# Side-chain swaps in an antibody against a PadR family regulator

The target was a PadR family transcriptional regulator from Bacillota.

Target sequence: MAKSSPYESGELTESIFLILLVLTRPTYGYRIMQQLKDMIDDVIVGPATMYTTLKKMKDAGWISEVSEDEGRILYEITQKGQKILLLDYQKKKNVMGLAKAFLEEEQ

Starting antibody Fv, with VH and VL each numbered sequentially: VH: EVQLVESGGNLVQPGGSLRLSCEVSGFTLSSYRMSWVRQAPGQGLEWLSIIRYAGRTNYAESVKDRFTISRPDSKNTLYLQMNSLRAEDTGTYFCARLEGEVLPSFGVWGQGTTVTVSS VL: DIQMTQSPSSLSASVGDRVTITCQASQDISLFLNWYQQKPGKAPKLLIYGAENLHTGVSSKFSGSGSGTHFTLTISSLQPEDIATYYCQQTDLFTSSFGGGTKVEIK

Co-folded model of the target and the binder:
Amino acid sequence: MAKSSPYESGELTESIFLILLVLTRPTYGYRIMQQLKDMIDDVIVGPATMYTTLKKMKDAGWISEVSEDEGRILYEITQKGQKILLLDYQKKKNVMGLAKAFLEEEQ
Amino acid sequence: EVQLVESGGNLVQPGGSLRLSCEVSGFTLSSYRMSWVRQAPGQGLEWLSIIRYAGRTNYAESVKDRFTISRPDSKNTLYLQMNSLRAEDTGTYFCARLEGEVLPSFGVWGQGTTVTVSS
Amino acid sequence: DIQMTQSPSSLSASVGDRVTITCQASQDISLFLNWYQQKPGKAPKLLIYGAENLHTGVSSKFSGSGSGTHFTLTISSLQPEDIATYYCQQTDLFTSSFGGGTKVEIK
């Protein structure tokens, strides 16, 4: 069975979804892991995976490098990335709505 | 209490310049995206400009290169610098604060300041 | 620039009527559509954001629906306090545009 990548399907991994959320505000690449850790008690994205993921997201046109200051790259979500984020947010919202119907109505 | 108060509207001649101010209270100005919207007499709303985080800006094509949005760090004031004014720039100018990161909306508005461009 | 076409430009209805206002975008705007109410001499007031979400403190007589290019605002039972002009707006984190407005009056 073939699996499609998030960049083909638009079904985001948890890490990609969370990185896009952080990048709705301009954020330096080196600060993204720290911000995710501050928002979520235990983040599973390591430093090497973070930079590999940022490269793939940039190549897909979901984020852009909006400035560089002394070797620090500032990233921000693009209009394409915002649309992708919203579509996946809606999918997650619908799934949680279904889960609510099973978990709360059968109590 | 969150408030936005516009000022600086005046009567000006075509080709003239004017700077509008939007003084904010009840929130940190740099923590929000902010926008200017105008309304010609008896007409609809027209979006003009947005200032986003880290000083990033976007403009409606109709005012690009003539209008400049800014918010200097040392002030609680959003500005709209308007140059090369035309009769069609006549109207009421509102500032608005954007809400939301995923589904943005203009949640807080000032009451507007009136600009008249007439020879 | 994205063009927003709103219809009708004006309407008259009786107290208690169900009123529907439509808004069409020149291209797919997903769910990036808001609705505002504006009374004479006043600033606009946000009613609905993200096509269907009721803004805090807004009466549930207002509802929104649609996605992509076709959107509607419904007033379930028109009352004298609903006399106003209603605007749709597309907006993302970067740009925005408004529809031409719909003036609602009581017969």

All structures and outcomes described here were computed, and none was measured in an experiment.

## 1. VL position 52

Swapping E to D at position 52 of VL, in CDR-L2, was predicted to be harmless but no help, so the starting design remained the running best. The glutamate had only grazed target K93. Aspartate kept the negative charge on a shorter arm and made no steady contact, but there was apparently little to lose.

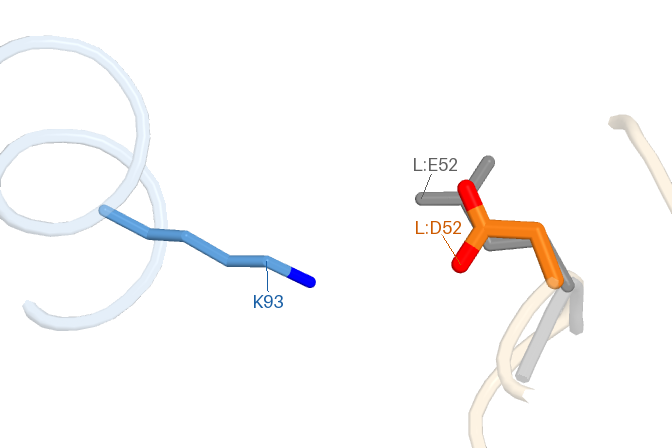
The VL swap E to D at position 52 beside target K93, with the old side chain gray, the new one orange and the target residue blue. In every panel, a dashed line is a polar contact in that particular model; a bond that most other predictions lack is treated as absent in the text.

## 2. VH position 53

The swap Y to F at position 53 of VH, in CDR-H2, brought a predicted gain and became the running best. Removing the hydroxyl cost a hydrogen bond to target R25, but the ring still lay against target R25 and P26, suggesting that the ring was the useful part. Elsewhere, VH E101 gained a hydrogen bond to target T24, VH V102 met target L86, and VL D28 formed a backbone hydrogen bond with target K83.

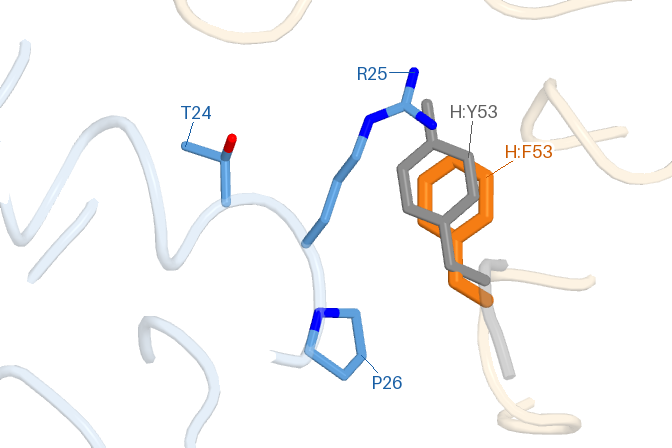
The VH swap Y to F at position 53, with target T24, R25 and P26.

## 3. VH position 31 and VL position 95

This variant combined S to F at position 31 of VH (CDR-H1) with T to D at position 95 of VL (CDR-L3). The pair was predicted to be harmful and was dropped. VH F31 retained the backbone hydrogen bond to target R25, and VL D95, like the threonine, only brushed target Q79. VL D28 lost its bond to target K83, but the contacts did not reveal which swap was responsible.

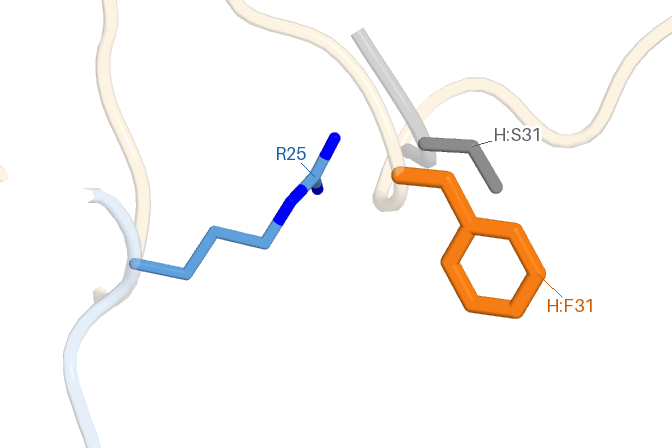
The VH swap S to F at position 31, with target R25.

## 4. VH position 101

Changing E to Q at position 101 of VH, in CDR-H3, was predicted to diminish binding, so glutamate stayed. Glutamine kept the hydrogen bond to target T24 and rested against target T24 and R25, but a neutral amide could not preserve the salt bridge to that arginine. The missing charge was the likely cause, although VH V102 also parted from target L86.

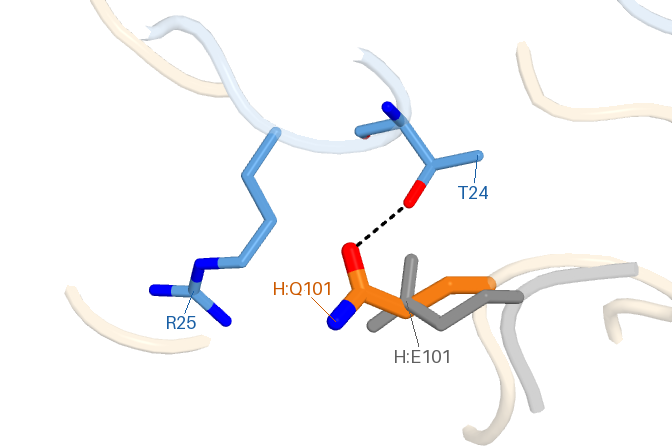
The VH swap E to Q at position 101, with target T24 and R25.

## 5. VH position 104 and VL position 31

Together, P to S at position 104 of VH (CDR-H3) and L to S at position 31 of VL (CDR-L1) gave a predicted loss, and neither was kept. VH S104 lacked the proline's faint contact with target Q82, while VL S31 traded the leucine's packing against target Q90 for a hydrogen bond to target K93.

The antibody also shifted on the target. VH V102 reached target T24 and VL D92 engaged target Q82, but VH R33 and E101 lost their hydrogen bonds to target T24. The new contacts seemingly did not repay the old.

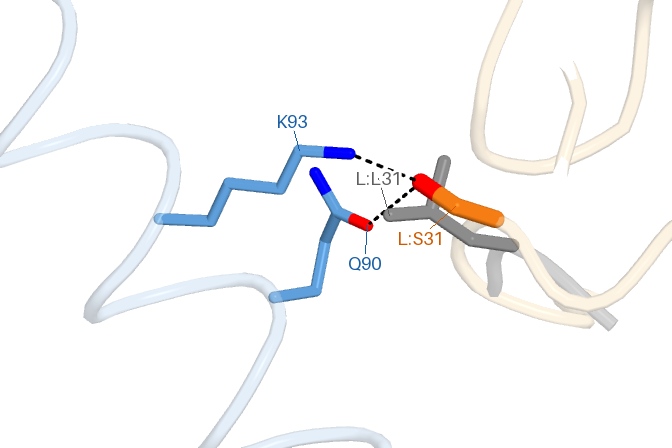
The VL swap L to S at position 31, with target Q90 and K93 and the old binder overlaid on the new pose.

## 6. VH position 101

A swap of E to L at position 101 of VH was predicted to be harmful and was set aside. Leucine still touched target T24 but could supply neither the hydrogen bond to it nor the salt bridge to target R25. VL F32 also lost contact with target K83. As with glutamine, the result pointed to a preference for negative charge here.

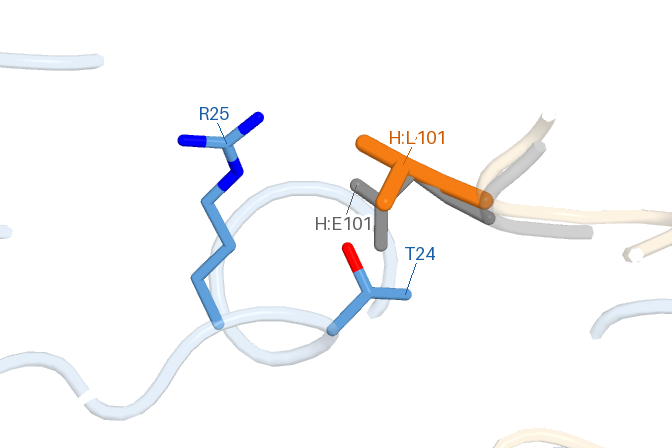
The VH swap E to L at position 101, with target T24 and R25.

## 7. VH position 33

With R to K at position 33 of VH, in CDR-H1, the variant suffered a large predicted loss and was discarded. Arginine had hydrogen-bonded to the backbone of target T24, whereas lysine found no stable partner. Contacts from VL D28 to target K83 and VL F94 to target I77 also vanished. Since both side chains are positive, arginine's reach and its flat array of hydrogen-bond donors probably made the difference.

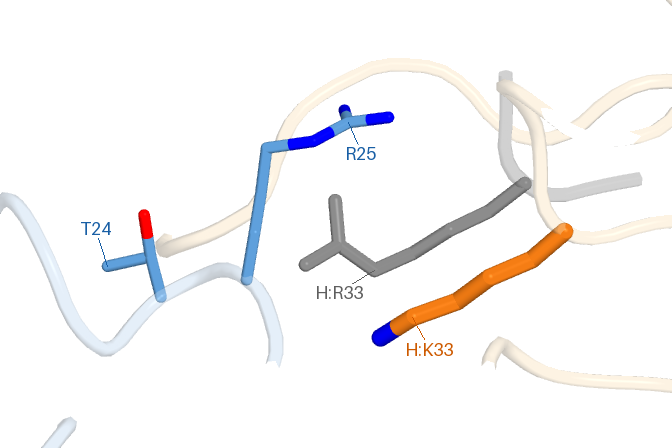
The VH swap R to K at position 33, with target T24 and R25.

## 8. VL position 93

Swapping L to W at position 93 of VL, in CDR-L3, was predicted to diminish binding sharply, and leucine was retained. Tryptophan still lay against target T24 and Q82 and added target I77, but the backbone hydrogen bond to Q82 disappeared. Although VL E52 gained a salt bridge to target K93, VH A54, VH E101 and VL D28 lost contacts with target P26, T24 and K83, respectively. The bulky ring may have disturbed the wider fit.

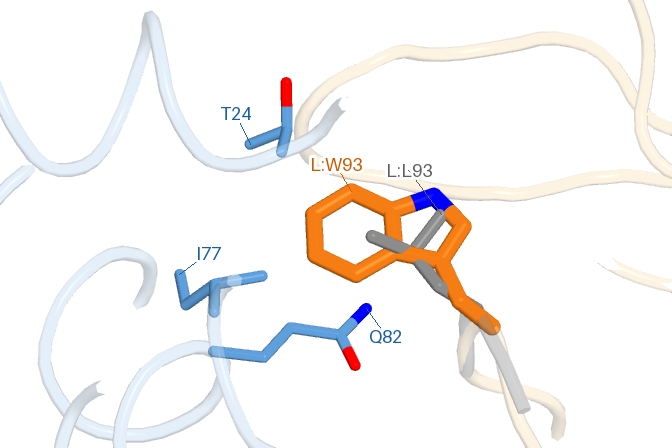
The VL swap L to W at position 93, with target T24, I77 and Q82.

## 9. VH position 101 and VL position 32

Pairing E to D at position 101 of VH with F to E at position 32 of VL (CDR-L1) was predicted to boost binding, and both entered the running best. VH D101 gave up the hydrogen bond to target T24 but touched target T24 and R25 and, unlike glutamine or leucine, kept the salt bridge. VL E32 stayed against target L86 without the ring's contacts to target Q82 and K83.

Elsewhere, VL S30 met target L86, VL D92 settled against target Q79, and VL E52 formed a salt bridge with target K93. VH A54, VH V102 and VL F94 left target P26, L86 and I77, respectively. Neither swap was tested alone, so neither could take the credit.

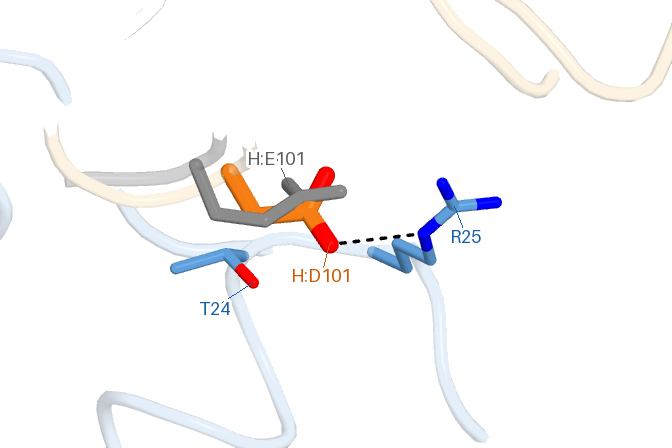
The VH swap E to D at position 101, with target T24 and R25.

## 10. VL position 53

The swap N to D at position 53 of VL, in CDR-L2, was predicted to be neutral and was not carried forward. Asparagine had made no lasting contact, and aspartate only skimmed target K93. The opposite charges were probably too loosely paired to matter.

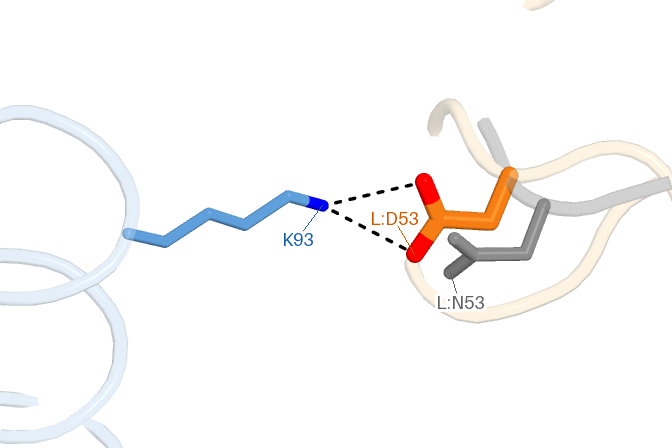
The VL swap N to D at position 53, with target K93.

## 11. VL position 94

Changing F to H at position 94 of VL, in CDR-L3, produced a large predicted loss, leaving the running best unchanged. Both rings sat against target T78 and Q79, so the contacts did not explain the drop. Possibly the smaller, more polar histidine was costlier to remove from water.

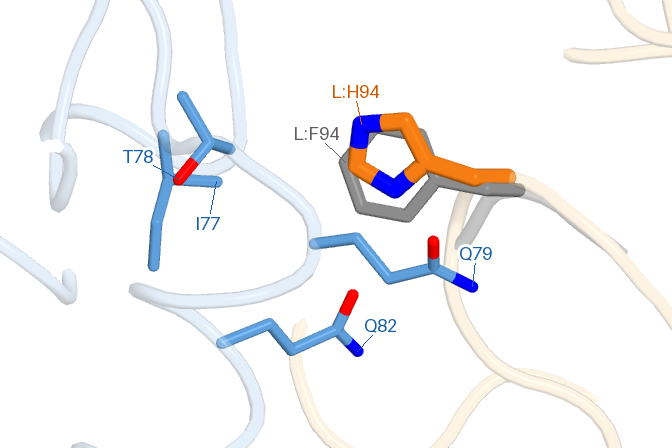
The VL swap F to H at position 94, with target I77, T78, Q79 and Q82.

## 12. VL position 95

On its own, T to N at position 95 of VL was predicted to be harmful, so threonine stayed. Either residue made only glancing contact with target Q79, which offered no explanation. Threonine's branched side chain might have helped to shape CDR-L3.

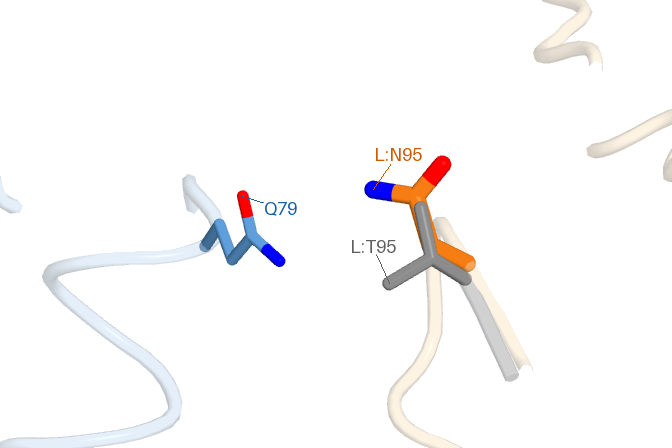
The VL swap T to N at position 95, with target Q79.

## 13. VH positions 31 and 103

This variant carried S to E at position 31 (CDR-H1) and L to H at position 103 (CDR-H3), both in VH. The predicted loss was large, and both were dropped. Previously, VH S31 had made a backbone hydrogen bond to target R25, and VH L103 had leaned on target L86. The variant could not be placed reliably on the target, so its contacts were unknown. Disrupting the hydrophobic leucine pair was a plausible cause, but the added charge could also have been responsible.

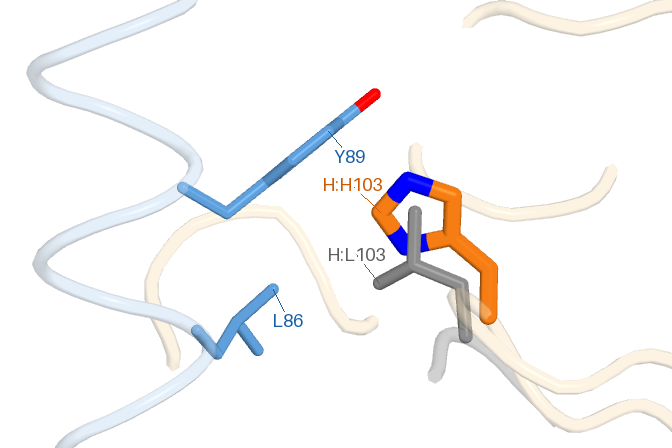
The VH swap L to H at position 103, with target L86 and Y89 and the variant overlaid on the earlier design's pose.

## 14. VL position 31

Trimming L to A at position 31 of VL was predicted to diminish binding, and the swap was rejected. Leucine had rested against target Q90, while alanine scarcely reached target L86 and Q90. A methyl group was probably too small to cover this part of the helix.

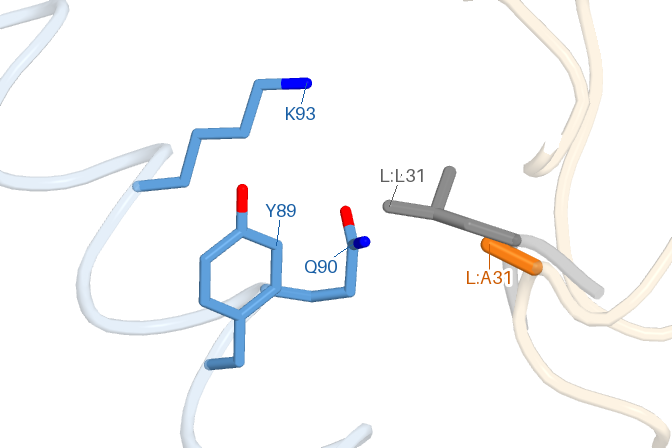
The VL swap L to A at position 31, with target Y89, Q90 and K93.

## 15. VL position 30

In CDR-L1, S to D at position 30 of VL was predicted to be very harmful and was not kept. Aspartate remained against target L86 but lost serine's hydrogen bond to target Q90, and VL D92 no longer nestled against target Q79. A small hydroxyl likely suited this spot better than a charge beside a hydrophobic leucine.

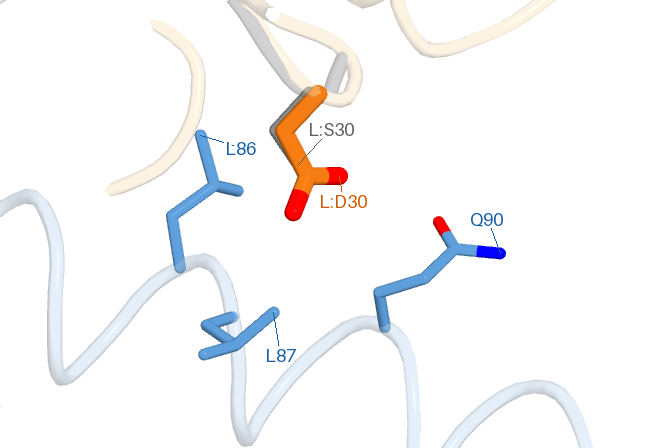
The VL swap S to D at position 30, with target L86, L87 and Q90.

## 16. VL position 32

The swap E to Q at position 32 of VL was predicted to be helpful and gave a new running best. Both side chains touched target L86. Elsewhere, VH A54 regained target P26, while VH S31 lost its backbone hydrogen bond to target R25. Glutamine has nearly glutamate's shape, so the benefit plausibly came from removing a charge next to the target's leucine.

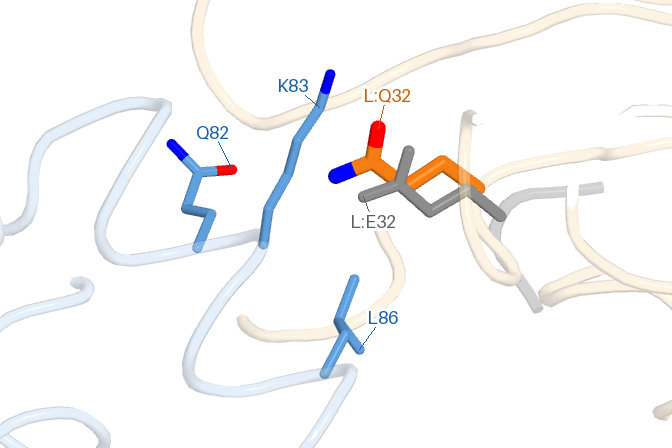
The VL swap E to Q at position 32, with target Q82, K83 and L86.

## 17. VL positions 32 and 94

Combining Q to F at position 32 with F to N at position 94, both in VL, led to a large predicted loss, and the running best stood. VL F32 kept the contact with target L86 and added target Q82, but VL N94 lost the ring's hold on target Q79. Hydrogen bonds from VH R33 to target T24 and VL D92 to target Q79 also went, as did VL L93's contact with target T24. The earlier histidine result made VL position 94 a suspect, though this variant could not separate the swaps.

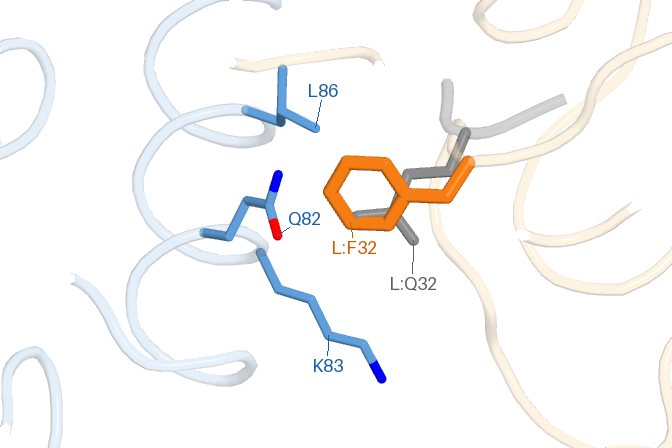
The VL swap Q to F at position 32, with target Q82, K83 and L86.

## 18. VH position 52

Swapping R to Y at position 52 of VH, in CDR-H2, was predicted to diminish binding greatly, so arginine remained. Its salt bridge to target E76 gave way to a faint touch from neutral tyrosine, probably the main cost. VH R33 also came close to the like-charged target R25. VH S31 recovered its backbone bond to target R25, but VH A54, VH R56 and VL D92 lost their packing against target P26, V66 and Q79, respectively.

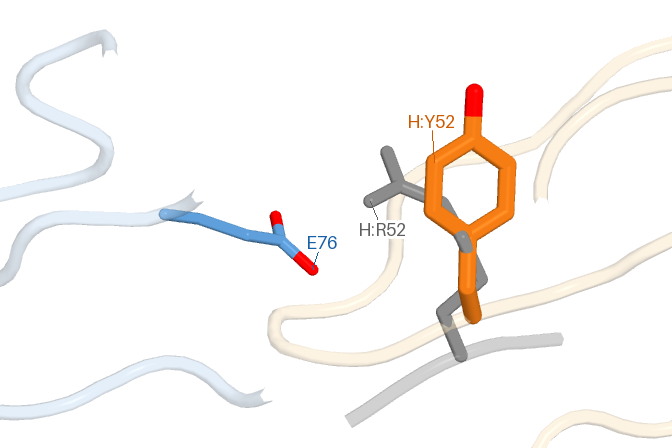
The VH swap R to Y at position 52, with target E76.

## The final design and what the predictions favored

The overall best was variant 16, a large predicted gain over the start with a confidently modelled interface. It carried Y to F at position 53 and E to D at position 101 in VH, plus F to Q at position 32 in VL, reached by way of glutamate.

Final sequences: VH: EVQLVESGGNLVQPGGSLRLSCEVSGFTLSSYRMSWVRQAPGQGLEWLSIIRFAGRTNYAESVKDRFTISRPDSKNTLYLQMNSLRAEDTGTYFCARLEGDVLPSFGVWGQGTTVTVSS VL: DIQMTQSPSSLSASVGDRVTITCQASQDISLQLNWYQQKPGKAPKLLIYGAENLHTGVSSKFSGSGSGTHFTLTISSLQPEDIATYYCQQTDLFTSSFGGGTKVEIK

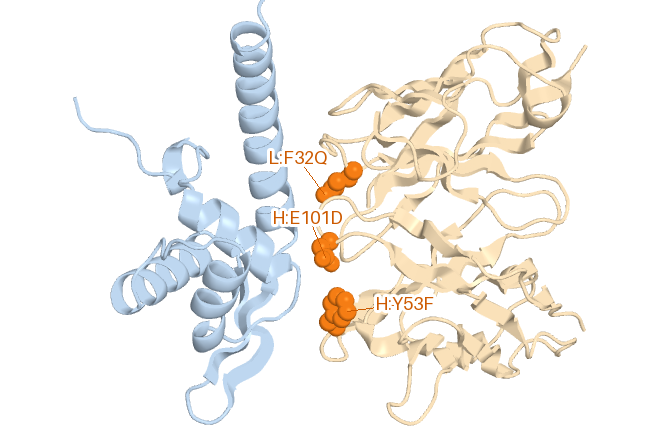
The whole final complex, with the target pale blue, the binder pale orange and the side chains that differ from the start as orange spheres.

Around target T24, R25 and P26, the predictions favored arginine at VH 33 to bond with the backbone, phenylalanine over tyrosine at VH 53, and an acid at VH 101 to pair with the target's arginine. Target E76 was met by VH R52 and R56, though only the former was tested.

Along the target helix beginning at Q79, they favored leucine at VL 93 and phenylalanine at VL 94. Near target L86 and Q90, they preferred uncharged partners: serine at VL 30, leucine at VL 31, glutamine at VL 32 and, less certainly, leucine at VH 103. Threonine was preferred at VL 95 despite its slight contact, while the CDR-L2 swaps near target K93 changed little.

The changes to avoid, by these predictions, were neutralizing the salt bridges to target R25 and E76, putting an acid against target L86, treating lysine as equivalent to arginine at VH 33, crowding VL 93 with a large ring, and making VL 94 polar.